Engineer: The target is a carbonic anhydrase from Pseudomonadota: MKFTRYLALAGSLCAALAYAAPPSDAPHWSYHGDSGPAHWGELSSTNAACRDGKAQSPIDLHPASAMHKHGREFTIHYRPASFTAVNNGHTIQASAIDTSNVLDLRSNTYTLKQFHFHTPSEHEINGAHYPMELHLVHQDSHGSLTVLGVFIKEGKANAALARLFDHLPVEGASMPPVTIDPDALLPRERRALIYSGSLTTPPCTEQVNWIMLEQPIELSKAQIDVFRRLFPDDHRDVNPLNNREVDEE

The starting nanobody, numbered sequentially along its chain, is: QVQLQESGGGLVQAGGSLRLSCTTSGFTSGIFEVSWFRQAPGEEREFVGAISAKNGYTYYADSVKGRFTISRDNAKNTFYLQMNSLKTEDTAVYYCAALARSSPPALAGFGDFYWGQGTQVTVSS

The predicted pose of the binder on its target:
Amino acid sequence: MKFTRYLALAGSLCAALAYAAPPSDAPHWSYHGDSGPAHWGELSSTNAACRDGKAQSPIDLHPASAMHKHGREFTIHYRPASFTAVNNGHTIQASAIDTSNVLDLRSNTYTLKQFHFHTPSEHEINGAHYPMELHLVHQDSHGSLTVLGVFIKEGKANAALARLFDHLPVEGASMPPVTIDPDALLPRERRALIYSGSLTTPPCTEQVNWIMLEQPIELSKAQIDVFRRLFPDDHRDVNPLNNREVDEE
Amino acid sequence: QVQLQESGGGLVQAGGSLRLSCTTSGFTSGIFEVSWFRQAPGEEREFVGAISAKNGYTYYADSVKGRFTISRDNAKNTFYLQMNSLKTEDTAVYYCAALARSSPPALAGFGDFYWGQGTQVTVSS
Repeated sequence: MKFTRYLALAGSLCAALAYAAPPSDAPHWSYHGDSGPAHWGELSSTNAACRDGKAQSPIDLHPASAMHKHGREFTIHYRPASFTAVNNGHTIQASAIDTSNVLDLRSNTYTLKQFHFHTPSEHEINGAHYPMELHLVHQDSHGSLTVLGVFIKEGKANAALARLFDHLPVEGASMPPVTIDPDALLPRERRALIYSGSLTTPPCTEQVNWIMLEQPIELSKAQIDVFRRLFPDDHRDVNPLNNREVDEE
Repeated sequence: QVQLQESGGGLVQAGGSLRLSCTTSGFTSGIFEVSWFRQAPGEEREFVGAISAKNGYTYYADSVKGRFTISRDNAKNTFYLQMNSLKTEDTAVYYCAALARSSPPALAGFGDFYWGQGTQVTVSS
């Protein structure tokens, strides 16, 4: 008598796709079509600044026309830290797990909250785009925002982004925390164009301090291409400068 | 407005089990991920594990793999950390945290990563 024991694979029947999806109060927006940048202000009353704001970002930067300042009003205090990365459907965003990274601007301290990417660059220099733009988003104790912007060109692979860019999460997914040195995401030269602008996504909230570093960093073609496959175009077009001053430091 | 509230901490013998709960509210754009962290006195917060809100995929730190399980109850907006085979080195304050779904940073309450208040777990020998 042969007793054949079947190994029962206890398959956990995963109802894991059934979210407890709380109702979203925010309207869906995108970079294309009826929910694209030209229509953001029409999607919700909370997005009114996207249509009506007079201090919007991005802008076309002209370094030769900037007000050249003696001295520098900002200082960057970065060290390696853990970030949790997600594909939020609009970009890859790496959110800081701690508060160890700060930027000082005009006697205020801003804590690094997250960094994310756009393709192509959102800001222009003399009417031209870079392949990508990195935004490092900081907030002070009063809720005021300072965004440090970094242009990206094709060149050498960026080692600090290798772990993240080798396995970019698909939409709605995240990855385990990774250690990244945010200082390795900056050019050595700190010359910057500084102006008052906005969030570049809904709700397009104004009174954002922008610090745009003039020197790009390099990412490899492979790194740029893996991002571009997920996000071929996740940028807002430039807005009028209006009466705003752009300072060069 | 955004709140995470941990519960279920307490004293337990080594080799025992404990289940922590994290109740979420006020996430108007939804949640991407709920994570568990722990902090022993004088140490930095340590990642324990996470669950994706989209697909239920879980990740764990090496120190807890095979002993801890994260799950959720969609009907109750509640996430669980089941801790089995507890060791004295698991003694810590346990925090849940949530990564909010994509929305541009708001002026108030900026940051997509939100923390609960923590619950103490003490594992006695």

Analyst: Every structure and binding outcome here is a computed prediction, and none is measured.

Engineer: The first round is Tyr59Glu in the binder's CDR2, where the tyrosine rests against target Met175 and Pro176. Does it weaken the interaction?

Analyst: Yes, the predicted interaction weakens, and no reliable pose emerges. A charged carboxylate is probably a poor substitute for a ring against these nonpolar residues. The starting design remains the parent sequence.

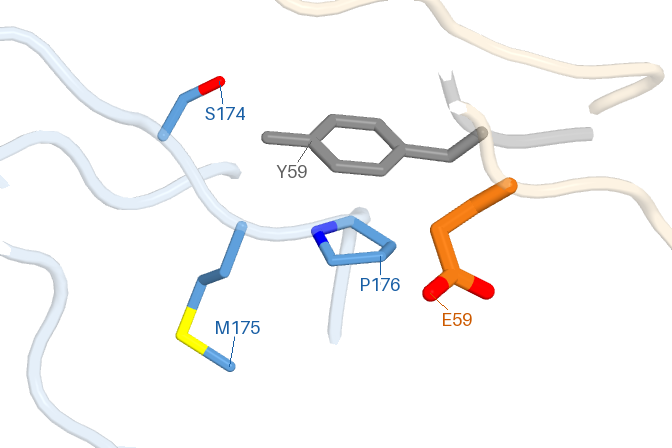
Tyr59Glu beside target Met175 and Pro176, with the old side chain gray, the new one orange and target residues blue. These views use one predicted model apiece and draw its polar contacts as dashes; the discussion ignores those that don't recur across predictions.

Engineer: Glu33 in CDR1 hydrogen-bonds to target Ser174. Is binding enhanced by Glu33Asn?

Analyst: Yes, predicted binding is enhanced, and Asn33 enters the parent sequence. The binder shifts, leaving Asn33 just brushing target Thr84 and Ser174, while the backbone of binder Gly111 gains a hydrogen bond to target Gln93. The shorter, neutral side chain may help by letting CDR3 settle differently.

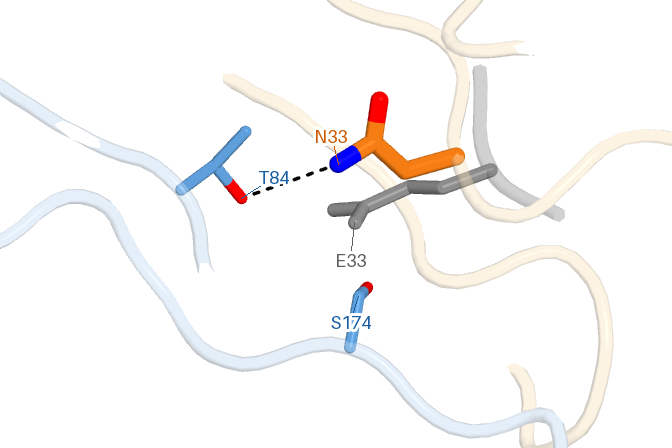
Glu33Asn with target Thr84 and Ser174.

Engineer: Its neighbor Phe32 lies against target Val86, Asn88 and Gly172. Does Phe32Ser sacrifice binding strength?

Analyst: Yes, a great deal of predicted strength is lost, and the binder cannot be placed with confidence. Serine is probably too small and polar to cover that patch, so Phe32 stays.

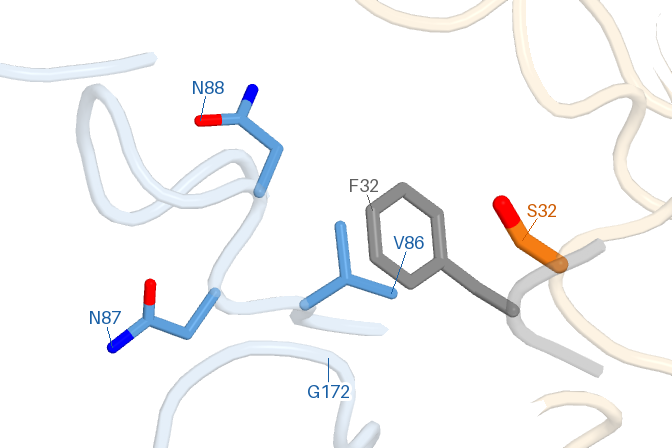
Phe32Ser with target Val86, Asn88 and Gly172.

Engineer: Phe110 in CDR3 contacts target Asn88, Thr91, Gln93, His116 and Thr201. Is Phe110Leu better, worse or the same as the parent sequence for binding?

Analyst: About the same in the prediction, so it is not adopted. The pose moves, and leucine only grazes target Gln93 and Gln114. The ring apparently contributes less than its contacts suggest.

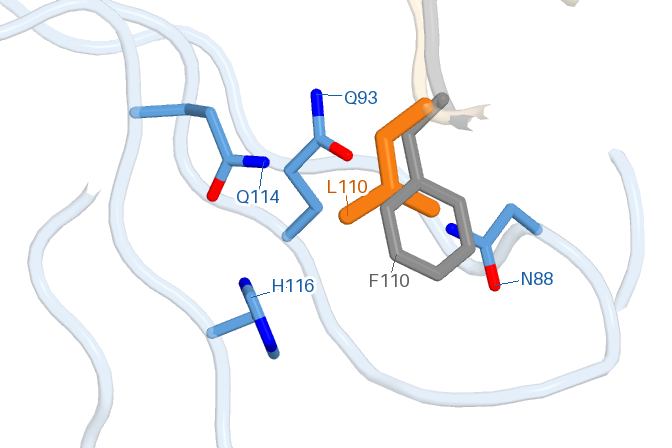
Phe110Leu with target Asn88, Gln93, Gln114 and His116, the old binder overlaid on the new pose.

Engineer: Arg101 in CDR3 makes only glancing contact with target Gly172. Does Arg101Ala weaken the interaction?

Analyst: Yes, the modelled interaction weakens, with no dependable pose, so Arg101 stays. Its slight contact does not explain the loss.

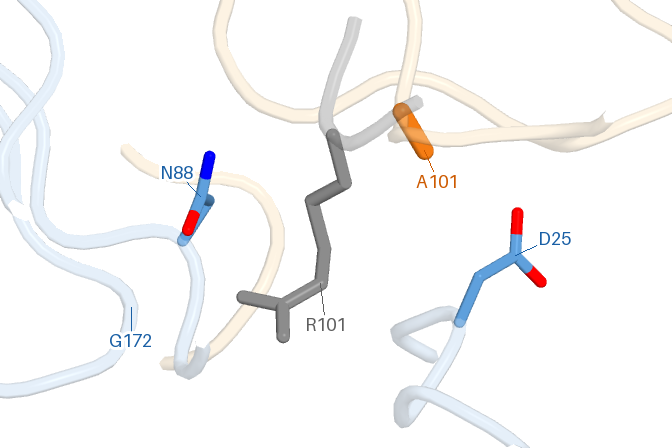
Arg101Ala with target Asp25, Asn88 and Gly172.

Engineer: Binder Phe110 still sits among target Asn88, Thr91, Gln93, His116 and Thr201. Is binding enhanced by Phe110Thr?

Analyst: No, predicted binding is essentially unaltered, and Phe110 remains. Threonine finds no lasting contact, and the shifted binder loses both Gly111's hydrogen bond to target Gln93 and Asp112's salt bridge to target Lys113. The contacts do not explain why this costs so little.

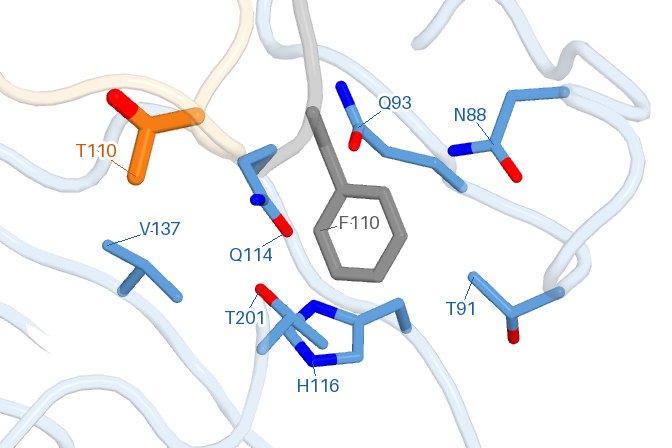
Phe110Thr with target Asn88, Thr91, Gln93, His116 and Thr201.

Engineer: Back in CDR1, Phe32 covers target Val86, Asn88 and Gly172. Does Phe32Met sacrifice binding strength?

Analyst: Yes, computed strength drops, though less than with serine, and the pose is uncertain. Methionine may supply some of the nonpolar bulk without matching a flat, rigid ring. Phe32 is kept.

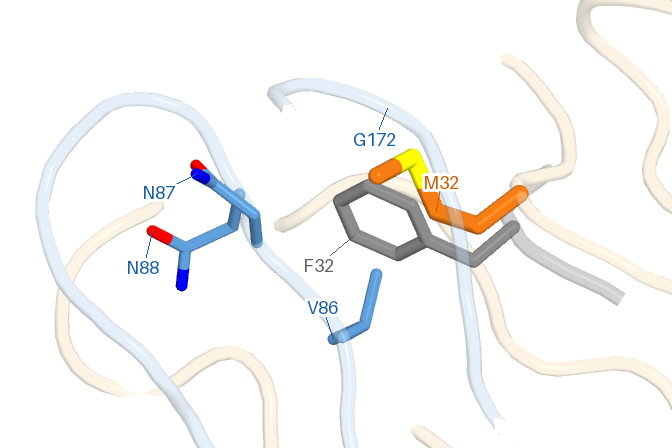
Phe32Met with target Val86, Asn88 and Gly172.

Engineer: Ser52 in CDR2 lightly touches target Ala173 and Ser174. Does Ser52Arg bind better, worse or the same as the parent sequence?

Analyst: Far worse, by prediction, with no trustworthy pose, so Ser52 stays. A long, positively charged side chain may not fit so close to that target strand.

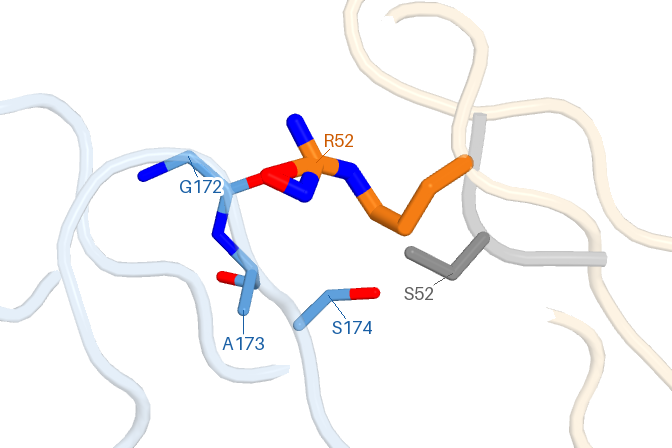
Ser52Arg with target Gly172, Ala173 and Ser174.

Engineer: Phe113 in CDR3 sits against target Thr84, Ser95, Ala96 and Ile97. Does Phe113Trp weaken the interaction?

Analyst: No, the predicted interaction tightens, and Trp113 joins the parent sequence. It keeps contact with target Thr84 and Ile97 and hydrogen-bonds to the backbone of Ala96, although binder Gly111 loses its bond to target Gln93. Tryptophan probably suits this site because it combines an aromatic face with an NH donor that phenylalanine lacks.

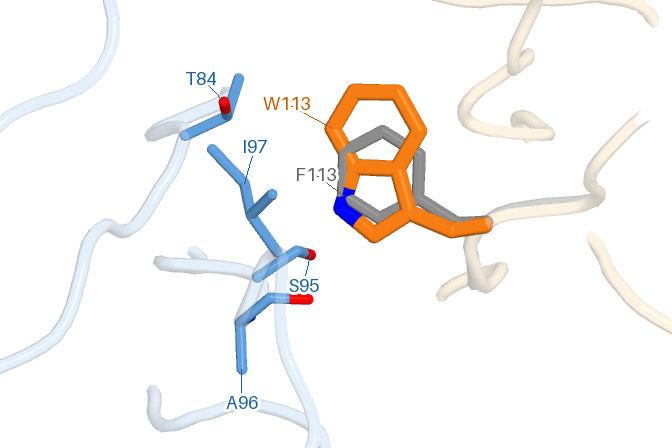
Phe113Trp with target Thr84, Ser95, Ala96 and Ile97.

Engineer: Leu99 in CDR3 leans on target Ser95. Is binding enhanced by Leu99Ile?

Analyst: No, predicted binding is greatly diminished, and no clear pose emerges. The two residues are equal in size, but isoleucine branches nearer the backbone, which may crowd its neighbors or distort the loop. Leu99 stays.

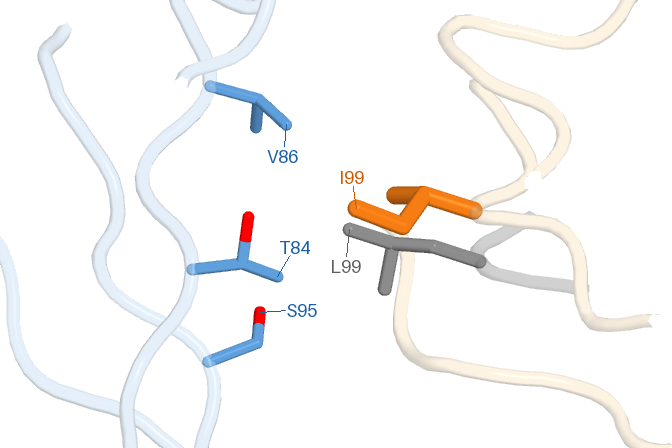
Leu99Ile with target Thr84, Val86 and Ser95.

Engineer: Binder Ser52 still skims target Ala173 and Ser174. Does Ser52Lys sacrifice binding strength?

Analyst: Yes, expected strength falls sharply, and the binder has no reliable placement. As with arginine, length, positive charge or both may be responsible. The parent sequence is unchanged.

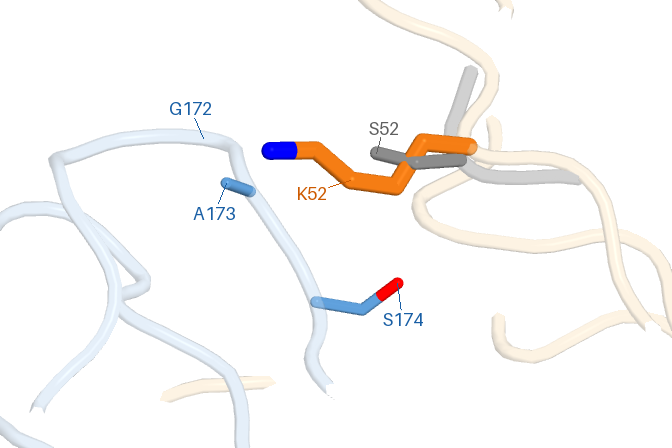
Ser52Lys overlaid on the earlier design's pose, with target Gly172, Ala173 and Ser174.

Engineer: Ser29 in CDR1 contacts target Asp25. Is Ser29Ala better, worse or the same for binding?

Analyst: About the same as the parent sequence, as computed, so Ser29 remains. Alanine holds no steady contact. As the pose shifts, binder Leu99 meets target Val86, and binder Tyr59 loses a hydrogen bond to the backbone of target Met175. These changes may offset each other.

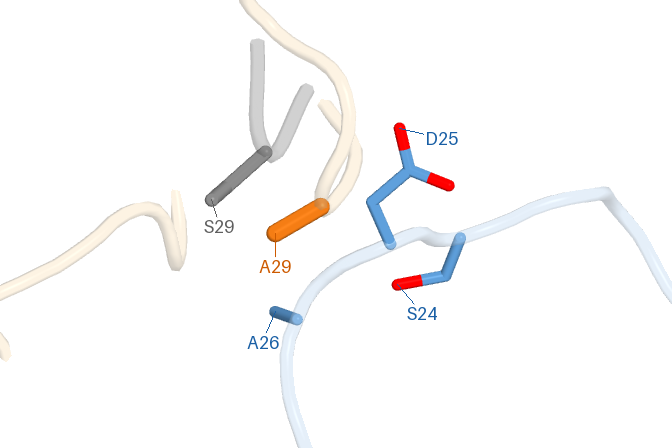
Ser29Ala with target Ser24, Asp25 and Ala26.

Engineer: Binder Phe110 now touches target Asn88, Thr91, Gln93 and His116, and its backbone hydrogen-bonds to Gln93. Does Phe110Tyr weaken the interaction?

Analyst: No, the predicted interaction is essentially unaffected, and the replacement is not kept. Tyrosine lies against target Gln93 and Gln114. Binder Phe32 and Leu99 gain contact with target Asn87 and Val86 respectively, and binder Gly111 regains its bond to target Gln93. As with leucine and threonine, the position seems tolerant.

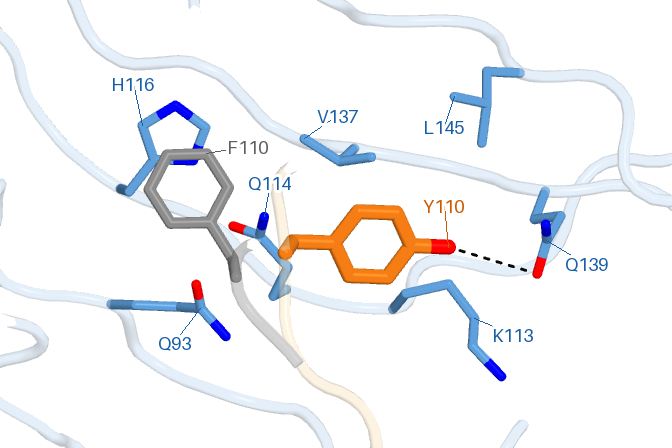
Phe110Tyr with target Gln93, Gln114 and His116.

Engineer: Gly111 in CDR3 only just reaches target Gln93 in the parent sequence. Is binding enhanced by Gly111Ala?

Analyst: Yes, predicted binding is greatly enhanced, and Ala111 is carried forward. Its backbone hydrogen-bonds to target Gln93. Binder Leu99 gains contact with target Thr84 and Val86, and binder Arg101 hydrogen-bonds to the backbone of target Asn88, though binder Tyr59 loses its hold on target Met175. Alanine allows fewer backbone conformations than glycine, so it may steady CDR3 in a shape that fits.

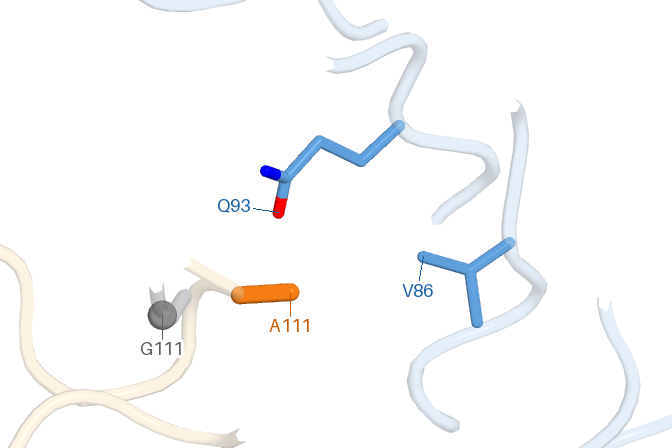
Gly111Ala with target Val86 and Gln93.

Engineer: Ser103, also in CDR3, has no consistent target contact. Does Ser103Gly sacrifice binding strength?

Analyst: No, modelled strength is preserved. Glycine makes no lasting contact either, which suggests the position lies outside the interface. The parent sequence keeps Ser103.

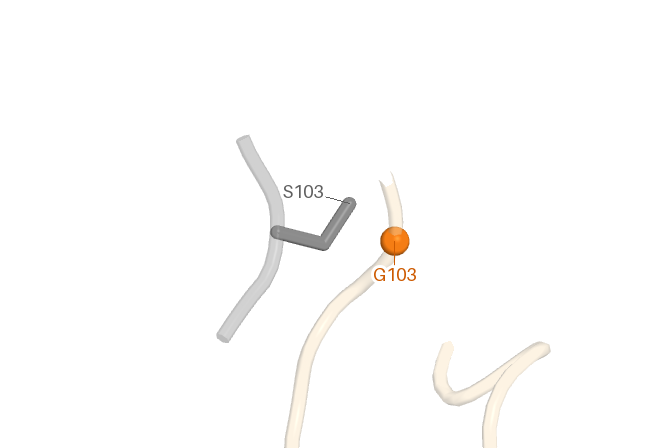
Ser103Gly, with no target residue near enough to draw.

Engineer: Binder Ala111 bonds to target Gln93 through its backbone. Is Ala111Arg better, worse or the same as the parent sequence?

Analyst: Far worse for predicted binding, with no credible pose, so Ala111 stays. There seems to be room for a methyl group here, but not for a long, charged side chain.

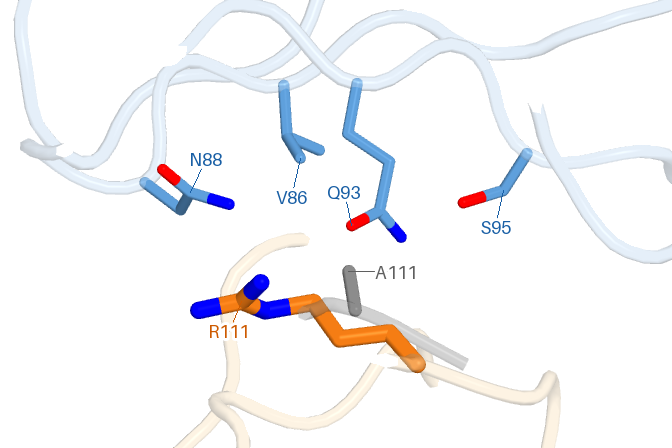
Ala111Arg with target Val86, Asn88, Gln93 and Ser95.

Engineer: Binder Ser52 now hydrogen-bonds to the backbone of target Ser174. Does Ser52Asp weaken the interaction?

Analyst: No, the computed interaction is essentially unaffected, and Ser52 remains. Aspartate touches target Ala173 and bonds to both the backbone and side chain of Ser174. Binder Lys54 gains contact with target Glu171, including a hydrogen bond to its backbone, and binder Phe110 reaches target Thr201. A short side chain apparently fits where arginine and lysine do not, but the cost of stripping water from the carboxylate may cancel the gains.

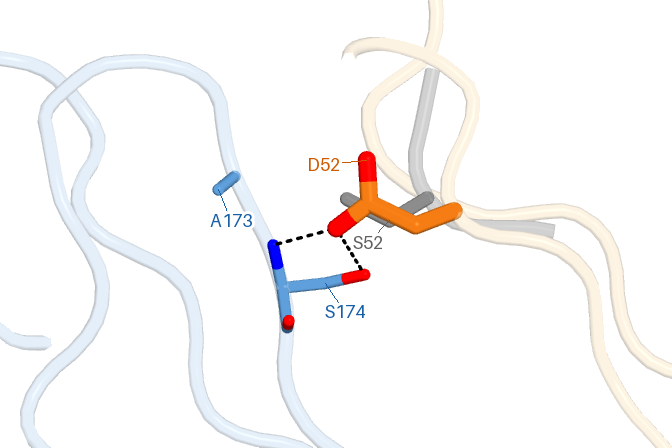
Ser52Asp with target Ala173 and Ser174.

Engineer: Which design ranks highest overall?

Analyst: Glu33Asn/Gly111Ala/Phe113Trp, which has a confidently modelled interface and is predicted to bind far better than the start: QVQLQESGGGLVQAGGSLRLSCTTSGFTSGIFNVSWFRQAPGEEREFVGAISAKNGYTYYADSVKGRFTISRDNAKNTFYLQMNSLKTEDTAVYYCAALARSSPPALAGFADWYWGQGTQVTVSS

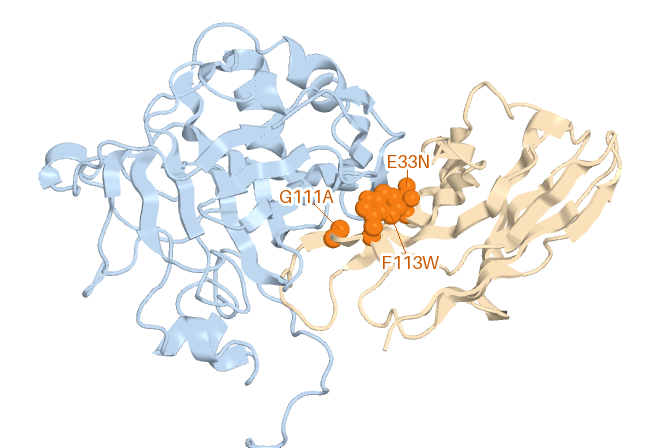
The whole final complex, with the target pale blue, the binder pale orange and side chains that differ from the start as orange spheres.

Engineer: What does this target want from a binder?

Analyst: The predictions favor a CDR3 fitted closely to the target strands bearing Thr84, Val86, Gln93 and Ser95. On the binder, that means leucine at 99, a small alanine at 111, and tryptophan at 113 for aromatic contact plus a hydrogen bond, supported by Arg101. In CDR1 they favor a phenylalanine ring at 32 and neutral asparagine over glutamate at 33. In CDR2 they favor a short polar residue at 52, facing target Ser174, and tyrosine at 59, over target Pro176.

They argue against long, positive side chains at binder positions 52 and 111, isoleucine at 99, alanine at 101, glutamate at 59, and losing the ring at 32. Positions 29, 103 and 110 tolerate the replacements tried, and Phe110 shows that a residue can touch much of the target yet be replaced with little change in predicted binding.